Scientist: The target is an Rrf2 family protein from Slackia: MELTRRTDYACRIIRAAYESKDEYVSVSEVAEKENIPYAFARSIQHDLVHAGLLKTVRGAKGGLTLACNPSNTTLLEVLEAVQGPIHMSPCAVDPGFCERCGECEFRGVWKRADSIMREYFDGITLEKLFEGDGAVG

The starting minibinder is: QSNLNKSKEEYEEEFKELIDEFYDEYFEKGKYKSEEEYREYMAILIELDERLETTDDPEEMESILNIMREIVERVKQ

Predicted complex (target, then binder):
């Protein structure tokens, strides 16, 4: 698994939505403020809305805002919304990926490593992330 | 000639409008075909946007806008 620039930008967009409280912010303004290319920001907004993490409203006071509870929503949820399931190898999450999936000694190792990473990210709520040390990136 | 007075900011604003038009056509007007196709379009749009941000050449800026306009027109069909 490799953390991507897409993931970094997603974290910045979620942070902007969190900091606006219950107010809506324009994705164009967030992209400009956070130095995110607009096409990238629109693509990420789409993924985050589809995942139920953001919502959008049209109009002069419209934009994006959180659609989730930051005290119950985790960094893992954000990561998977934009990168898909986090895993060391495809065979850890897709039993049909490899013909030897049922007998492979390495599959158990990858699944355990995946579990460790997922537990770590799932233990970081958005509230802790943005109200605490805040070192992301 | 036709774009001698355009600033980079004007090119960037027009590009944003074309991105918005792409999303309107693709999702609101039902041109979406598959997640794979969508991701392919987004890879292109992201690359074009990054090139637009880095270039100082008005001819390249105009070329990028023309490519994006062609993409939007193809999606409309």

Where do they meet?

Colleague: The binder's first two helices lie against a mostly helical patch of the target, centred on the stretch from Pro37 to Asp47. The structures, and the effect of each change on binding, are computed rather than measured.

Scientist: Binder Tyr38, in helix 2, rests against target His46. Tell me if Y38K compromises binding.

Colleague: Yes, predicted binding suffers. The lysine forms a salt bridge with target Asp47, which apparently cannot make up for losing an aromatic ring against the histidine.

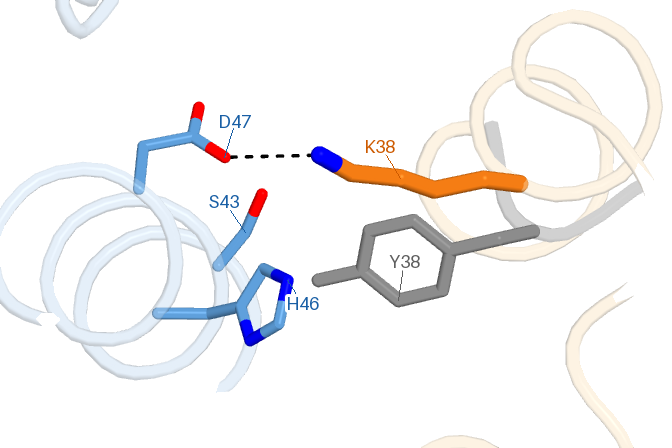
Y38K is shown with the old side chain gray, the new one orange, and target Ser43, His46 and Asp47 blue. Here and below, any dashes link polar atoms that lie close in one sampled model; the text follows the consensus of the predictions, so the two can differ.

Scientist: Binder Asp20, in helix 1, touches and hydrogen-bonds to target Tyr38 and forms a salt bridge with target Arg42. Binder Ile46, in helix 2, contacts target Ala39 and Phe40. Do D20E and I46L compromise binding relative to the running best?

Colleague: Yes, severely, by prediction. No reliable bound arrangement emerges. Both changes preserve chemistry while altering shape, so fit may matter, but their effects cannot be separated.

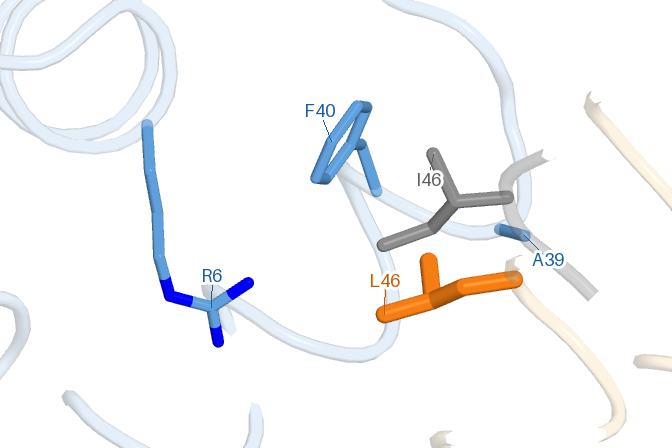
I46L is shown with target Arg6, Ala39 and Phe40.

Scientist: Binder Tyr23, in helix 1, leans on target Arg42, while binder Leu45, in helix 2, grazes target Ala39. Do Y23F and L45K make the binder stickier?

Colleague: No, it is predicted to be far less sticky, and its placement becomes uncertain. The missing hydroxyl or the added positive charge could be responsible.

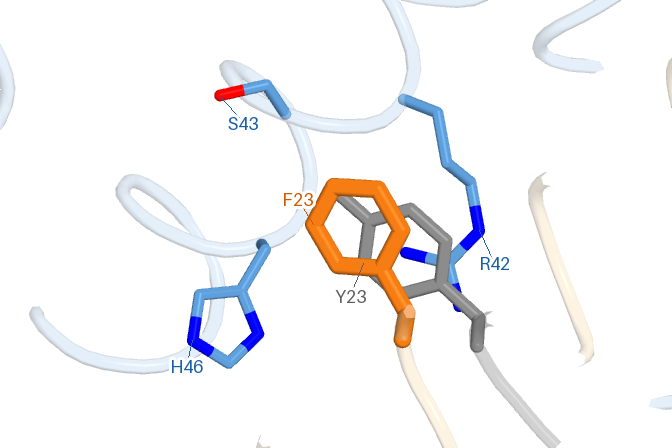
Y23F is shown with target Arg42, Ser43 and His46.

Scientist: In helix 1, binder Asp20 and Glu28 pair with target Arg42 and Arg58, respectively. How does D20T with E28L stack up against the running best?

Colleague: Far behind on predicted binding, with no dependable placement. Removing two negative charges that face arginines is a plausible cause.

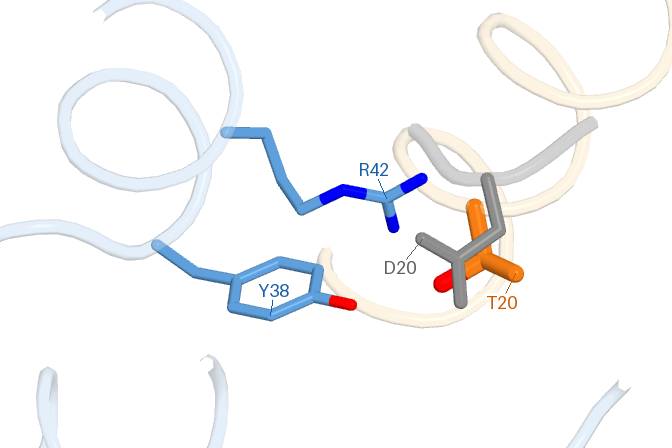
D20T is shown with target Tyr38 and Arg42.

Scientist: Binder Asp49, in helix 2, hydrogen-bonds to the backbone of target Tyr38 and Ala39 and touches that alanine. How does D49W affect the favourability of binding?

Colleague: It is computed to be about the same, so the starting design stays. Tryptophan covers target Pro37, Tyr38 and Ala39, perhaps offsetting the lost hydrogen bonds. Binder Glu28 also loses its salt bridge, and binder Asp20 its packing against target Tyr38.

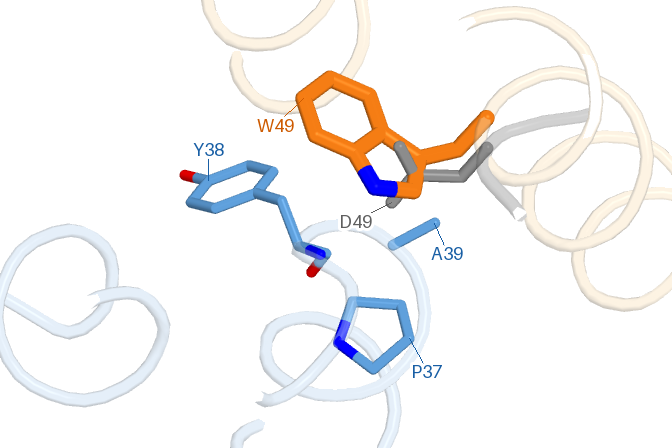
D49W is shown with target Pro37, Tyr38 and Ala39.

Scientist: Back to binder Asp20, which holds target Tyr38 and Arg42. Tell me if D20Q alone compromises binding.

Colleague: Yes, predicted binding falls sharply, and no clear arrangement remains. Glutamine can hydrogen-bond but is longer and neutral, suggesting that aspartate's charge, its short reach or both matter here.

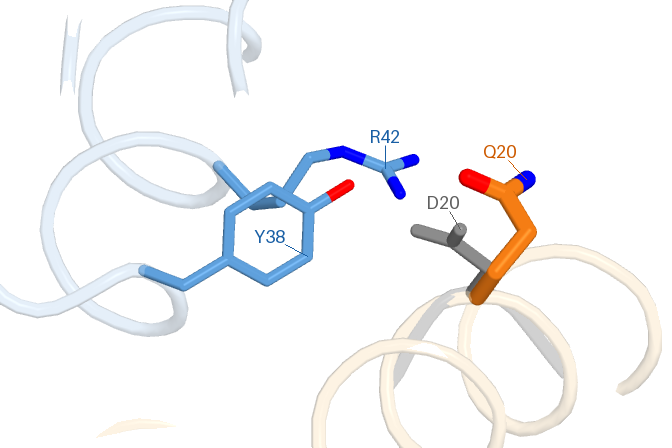
D20Q is overlaid on the earlier design's pose, with target Tyr38 and Arg42.

Scientist: Binder Lys16, in helix 1, hydrogen-bonds to target Ser28 and lies against target Tyr38. Does K16I compromise binding relative to the running best?

Colleague: Yes, modelled binding weakens. Isoleucine still touches the tyrosine, but its side chain cannot hydrogen-bond to the serine, which probably explains the cost.

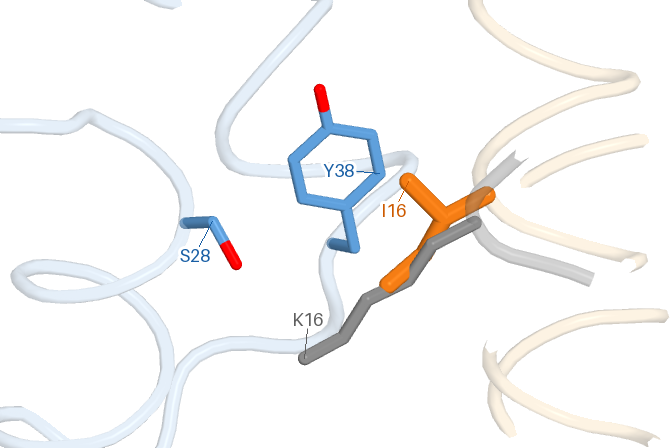
K16I is shown with target Ser28 and Tyr38.

Scientist: Binder Glu53, in helix 2, touches target Pro37. Does E53I, with D20F at the position facing target Tyr38 and Arg42, make the binder stickier?

Colleague: No, much less sticky in the prediction, with no trustworthy contacts to inspect. Losing the aspartate could be enough, so the isoleucine's effect is unknown.

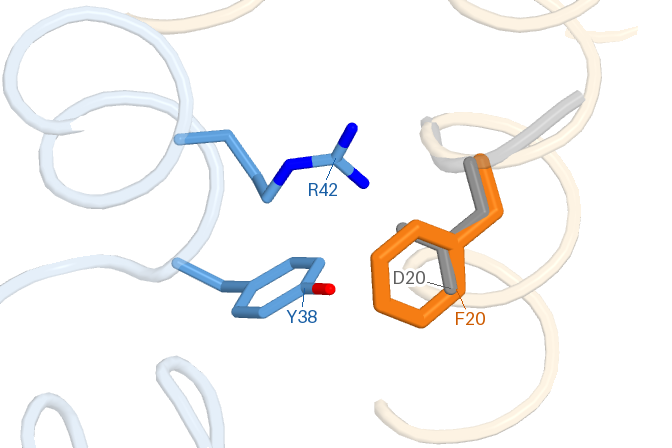
D20F is overlaid on the earlier design's pose, with target Tyr38 and Arg42.

Scientist: Binder Lys16 meets target Ser28 and Tyr38, and binder Tyr23 meets target Arg42. How does K16L with Y23W compare with the running best?

Colleague: Its expected binding is far behind, and its position is unresolved. Leucine cannot supply the hydrogen bond to the serine, and tryptophan may crowd the arginine, but neither effect is isolated.

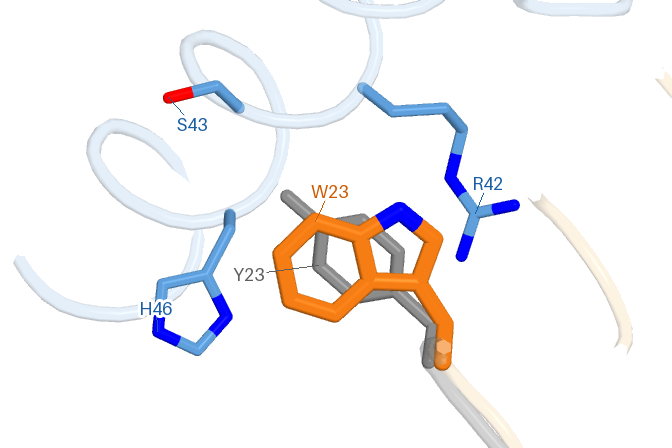
Y23W is overlaid on the earlier design's pose, with target Arg42, Ser43 and His46.

Scientist: Binder Ile46 sits against target Ala39 and Phe40, and binder Glu53 against target Pro37. What do I46V and E53K do to the favourability of binding?

Colleague: It is predicted to go down. Valine keeps both neighbours, while lysine only brushes the proline. Looser packing or the reversed charge may be the reason.

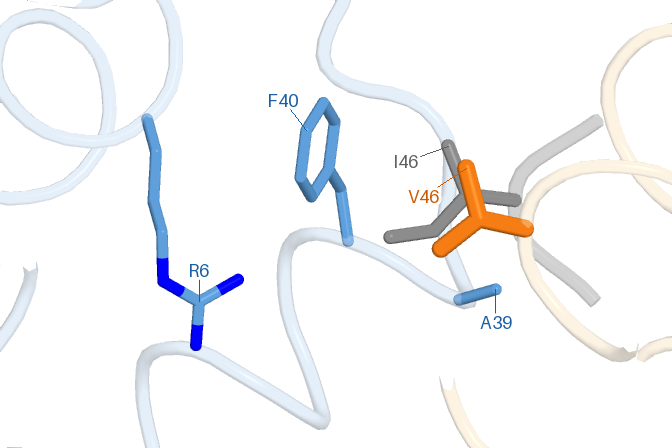
I46V is shown with target Arg6, Ala39 and Phe40.

Scientist: Binder Arg39, in helix 2, pairs with target Asp47 but lies near the positive target Arg6. Binder Asp49 holds the backbone of target Tyr38 and Ala39. Tell me if R39A with D49V compromises binding.

Colleague: Yes, heavily, in a prediction that leaves the placement uncertain. Both polar attachments are removed. Since position 49 tolerates tryptophan, losing its hydrogen bonds seems an incomplete explanation; the missing salt bridge or valine's branched shape may contribute.

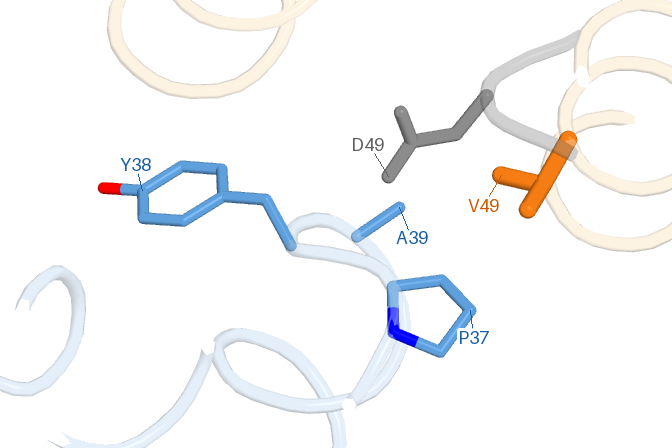
D49V is shown with target Pro37, Tyr38 and Ala39.

Scientist: At that same backbone contact, does D49S compromise binding relative to the running best?

Colleague: No, it is a predicted improvement, and this design becomes the running best. Serine keeps both backbone hydrogen bonds and still touches target Ala39, possibly at a lower cost of shedding water than a charged aspartate. Binder Glu35 also no longer lies near target Asp47, though that happens with Y38K and D49W too, without a gain.

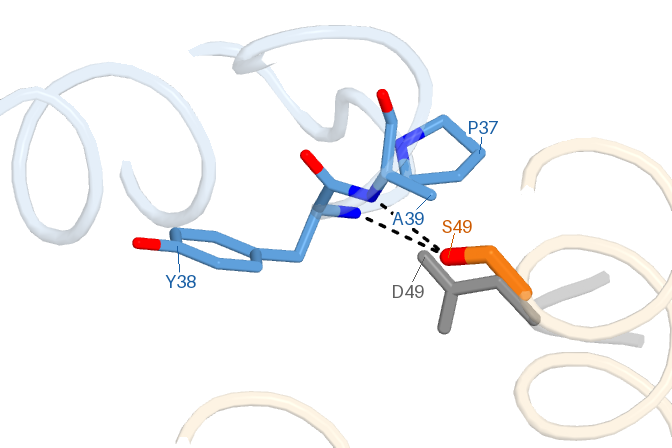
D49S is shown with target Pro37, Tyr38 and Ala39.

Scientist: Binder Ile19, in helix 1, nestles among target Tyr38, Ala39 and Arg42. With D49S carried forward, does I19L make the binder stickier?

Colleague: No, it is modelled as far less sticky. Leucine touches the same residues, but binder Ser49 loses its hydrogen bonds and packing. The different branching may disturb how the neighbouring helix meets the target.

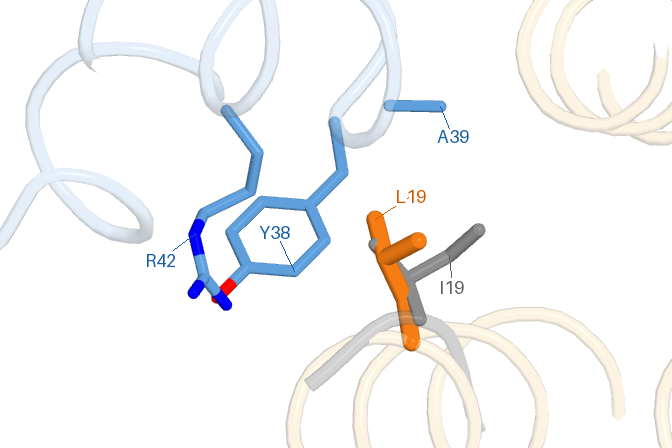
I19L is shown with target Tyr38, Ala39 and Arg42.

Scientist: Binder Glu62, in helix 3, has no consistent target contact. How does E62D, combined with that same I19L, stack up against the running best?

Colleague: Far behind on computed binding, with no reliable placement. I19L is damaging alone, so it probably accounts for much of this, and E62D does not rescue it.

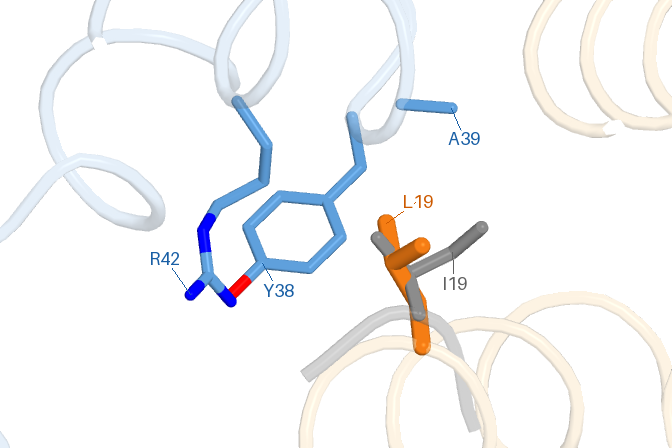
I19L, in the design with E62D, is shown with target Tyr38, Ala39 and Arg42.

Scientist: Binder Gln1, in the terminal loop, makes no lasting target contact, and binder Met42, in helix 2, touches target Ser43. How do Q1G and M42E affect the favourability of binding?

Colleague: It is predicted to go up, and both join D49S in the running best. The glutamate still touches target Ser43, now hydrogen-bonds to it, and forms a salt bridge with target Arg6. These gains plausibly outweigh its nearness to the negative target Asp47 and binder Ile46's lost contact with target Ala39. Neither change appears alone, so the credit cannot be assigned.

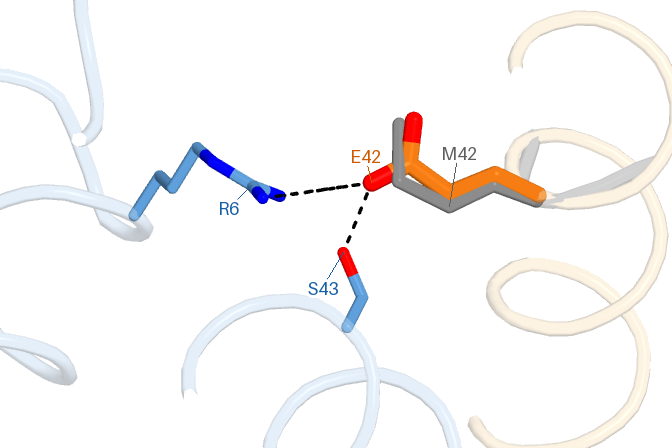
M42E is shown with target Arg6 and Ser43.

Scientist: In helix 2, binder Leu45 skims target Ala39, while binder Glu50 pairs with target Arg5 and touches target Pro37. Tell me if L45V with E50L compromises binding.

Colleague: Yes, predicted binding drops greatly. Valine still only skims the alanine. The new leucine contacts target Pro37 and Phe40, but the salt bridge disappears, as do binder Ser49's hydrogen bonds and binder Tyr23's contact with target His46. The added hydrophobic contact apparently cannot repay those losses.

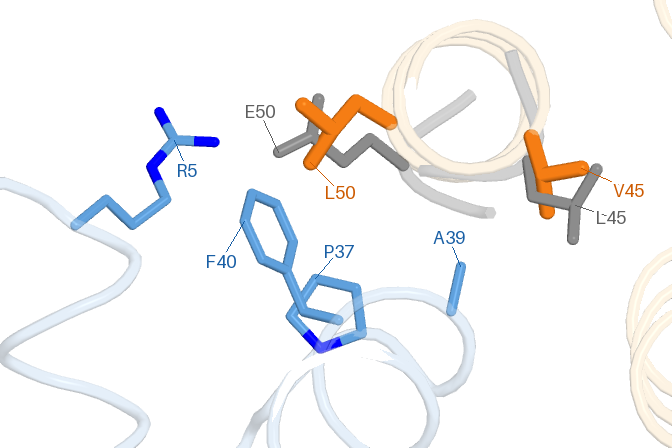
E50L and L45V are shown with target Arg5, Pro37, Ala39 and Phe40.

Scientist: Which design is best overall?

Colleague: The one carrying Q1G, M42E and D49S, which has a confidently modelled interface and is predicted to bind far better than the start: GSNLNKSKEEYEEEFKELIDEFYDEYFEKGKYKSEEEYREYEAILIELSERLETTDDPEEMESILNIMREIVERVKQ

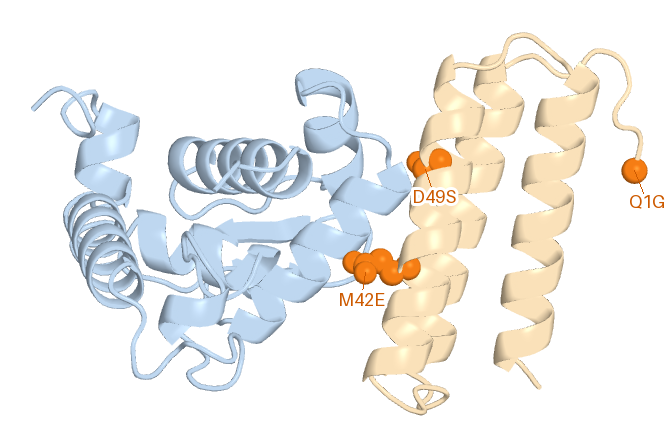
The whole final complex is shown with the target pale blue, the binder pale orange, and side chains that differ from the start as orange spheres.

Scientist: What does this target want from a binder?

Colleague: The predictions favour closely fitted packing surrounded by specific polar contacts. On binder helix 1, that means Lys16 to reach target Ser28, a branched Ile19 against target Tyr38, Ala39 and Arg42, and a short, acidic Asp20 for that tyrosine and arginine. The rings of binder Tyr23, Phe27 and, from helix 2, Tyr38 gather around target His46.

Along the rest of binder helix 2, they favour a small, neutral hydrogen-bonding Ser49 against the target backbone and a hydrophobic Ile46 on target Phe40. Binder Arg39, Glu42 and Glu50 complement target Asp47, Arg6 and Arg5, respectively, although the evidence for these three and for Ile46 comes from paired changes.

The predictions argue against replacing binder Asp20, trading binder Tyr38's ring for a lysine, or swapping the polar partners for aliphatic side chains. They also discourage treating similar residues as interchangeable, since even leucine is a poor substitute for binder Ile19.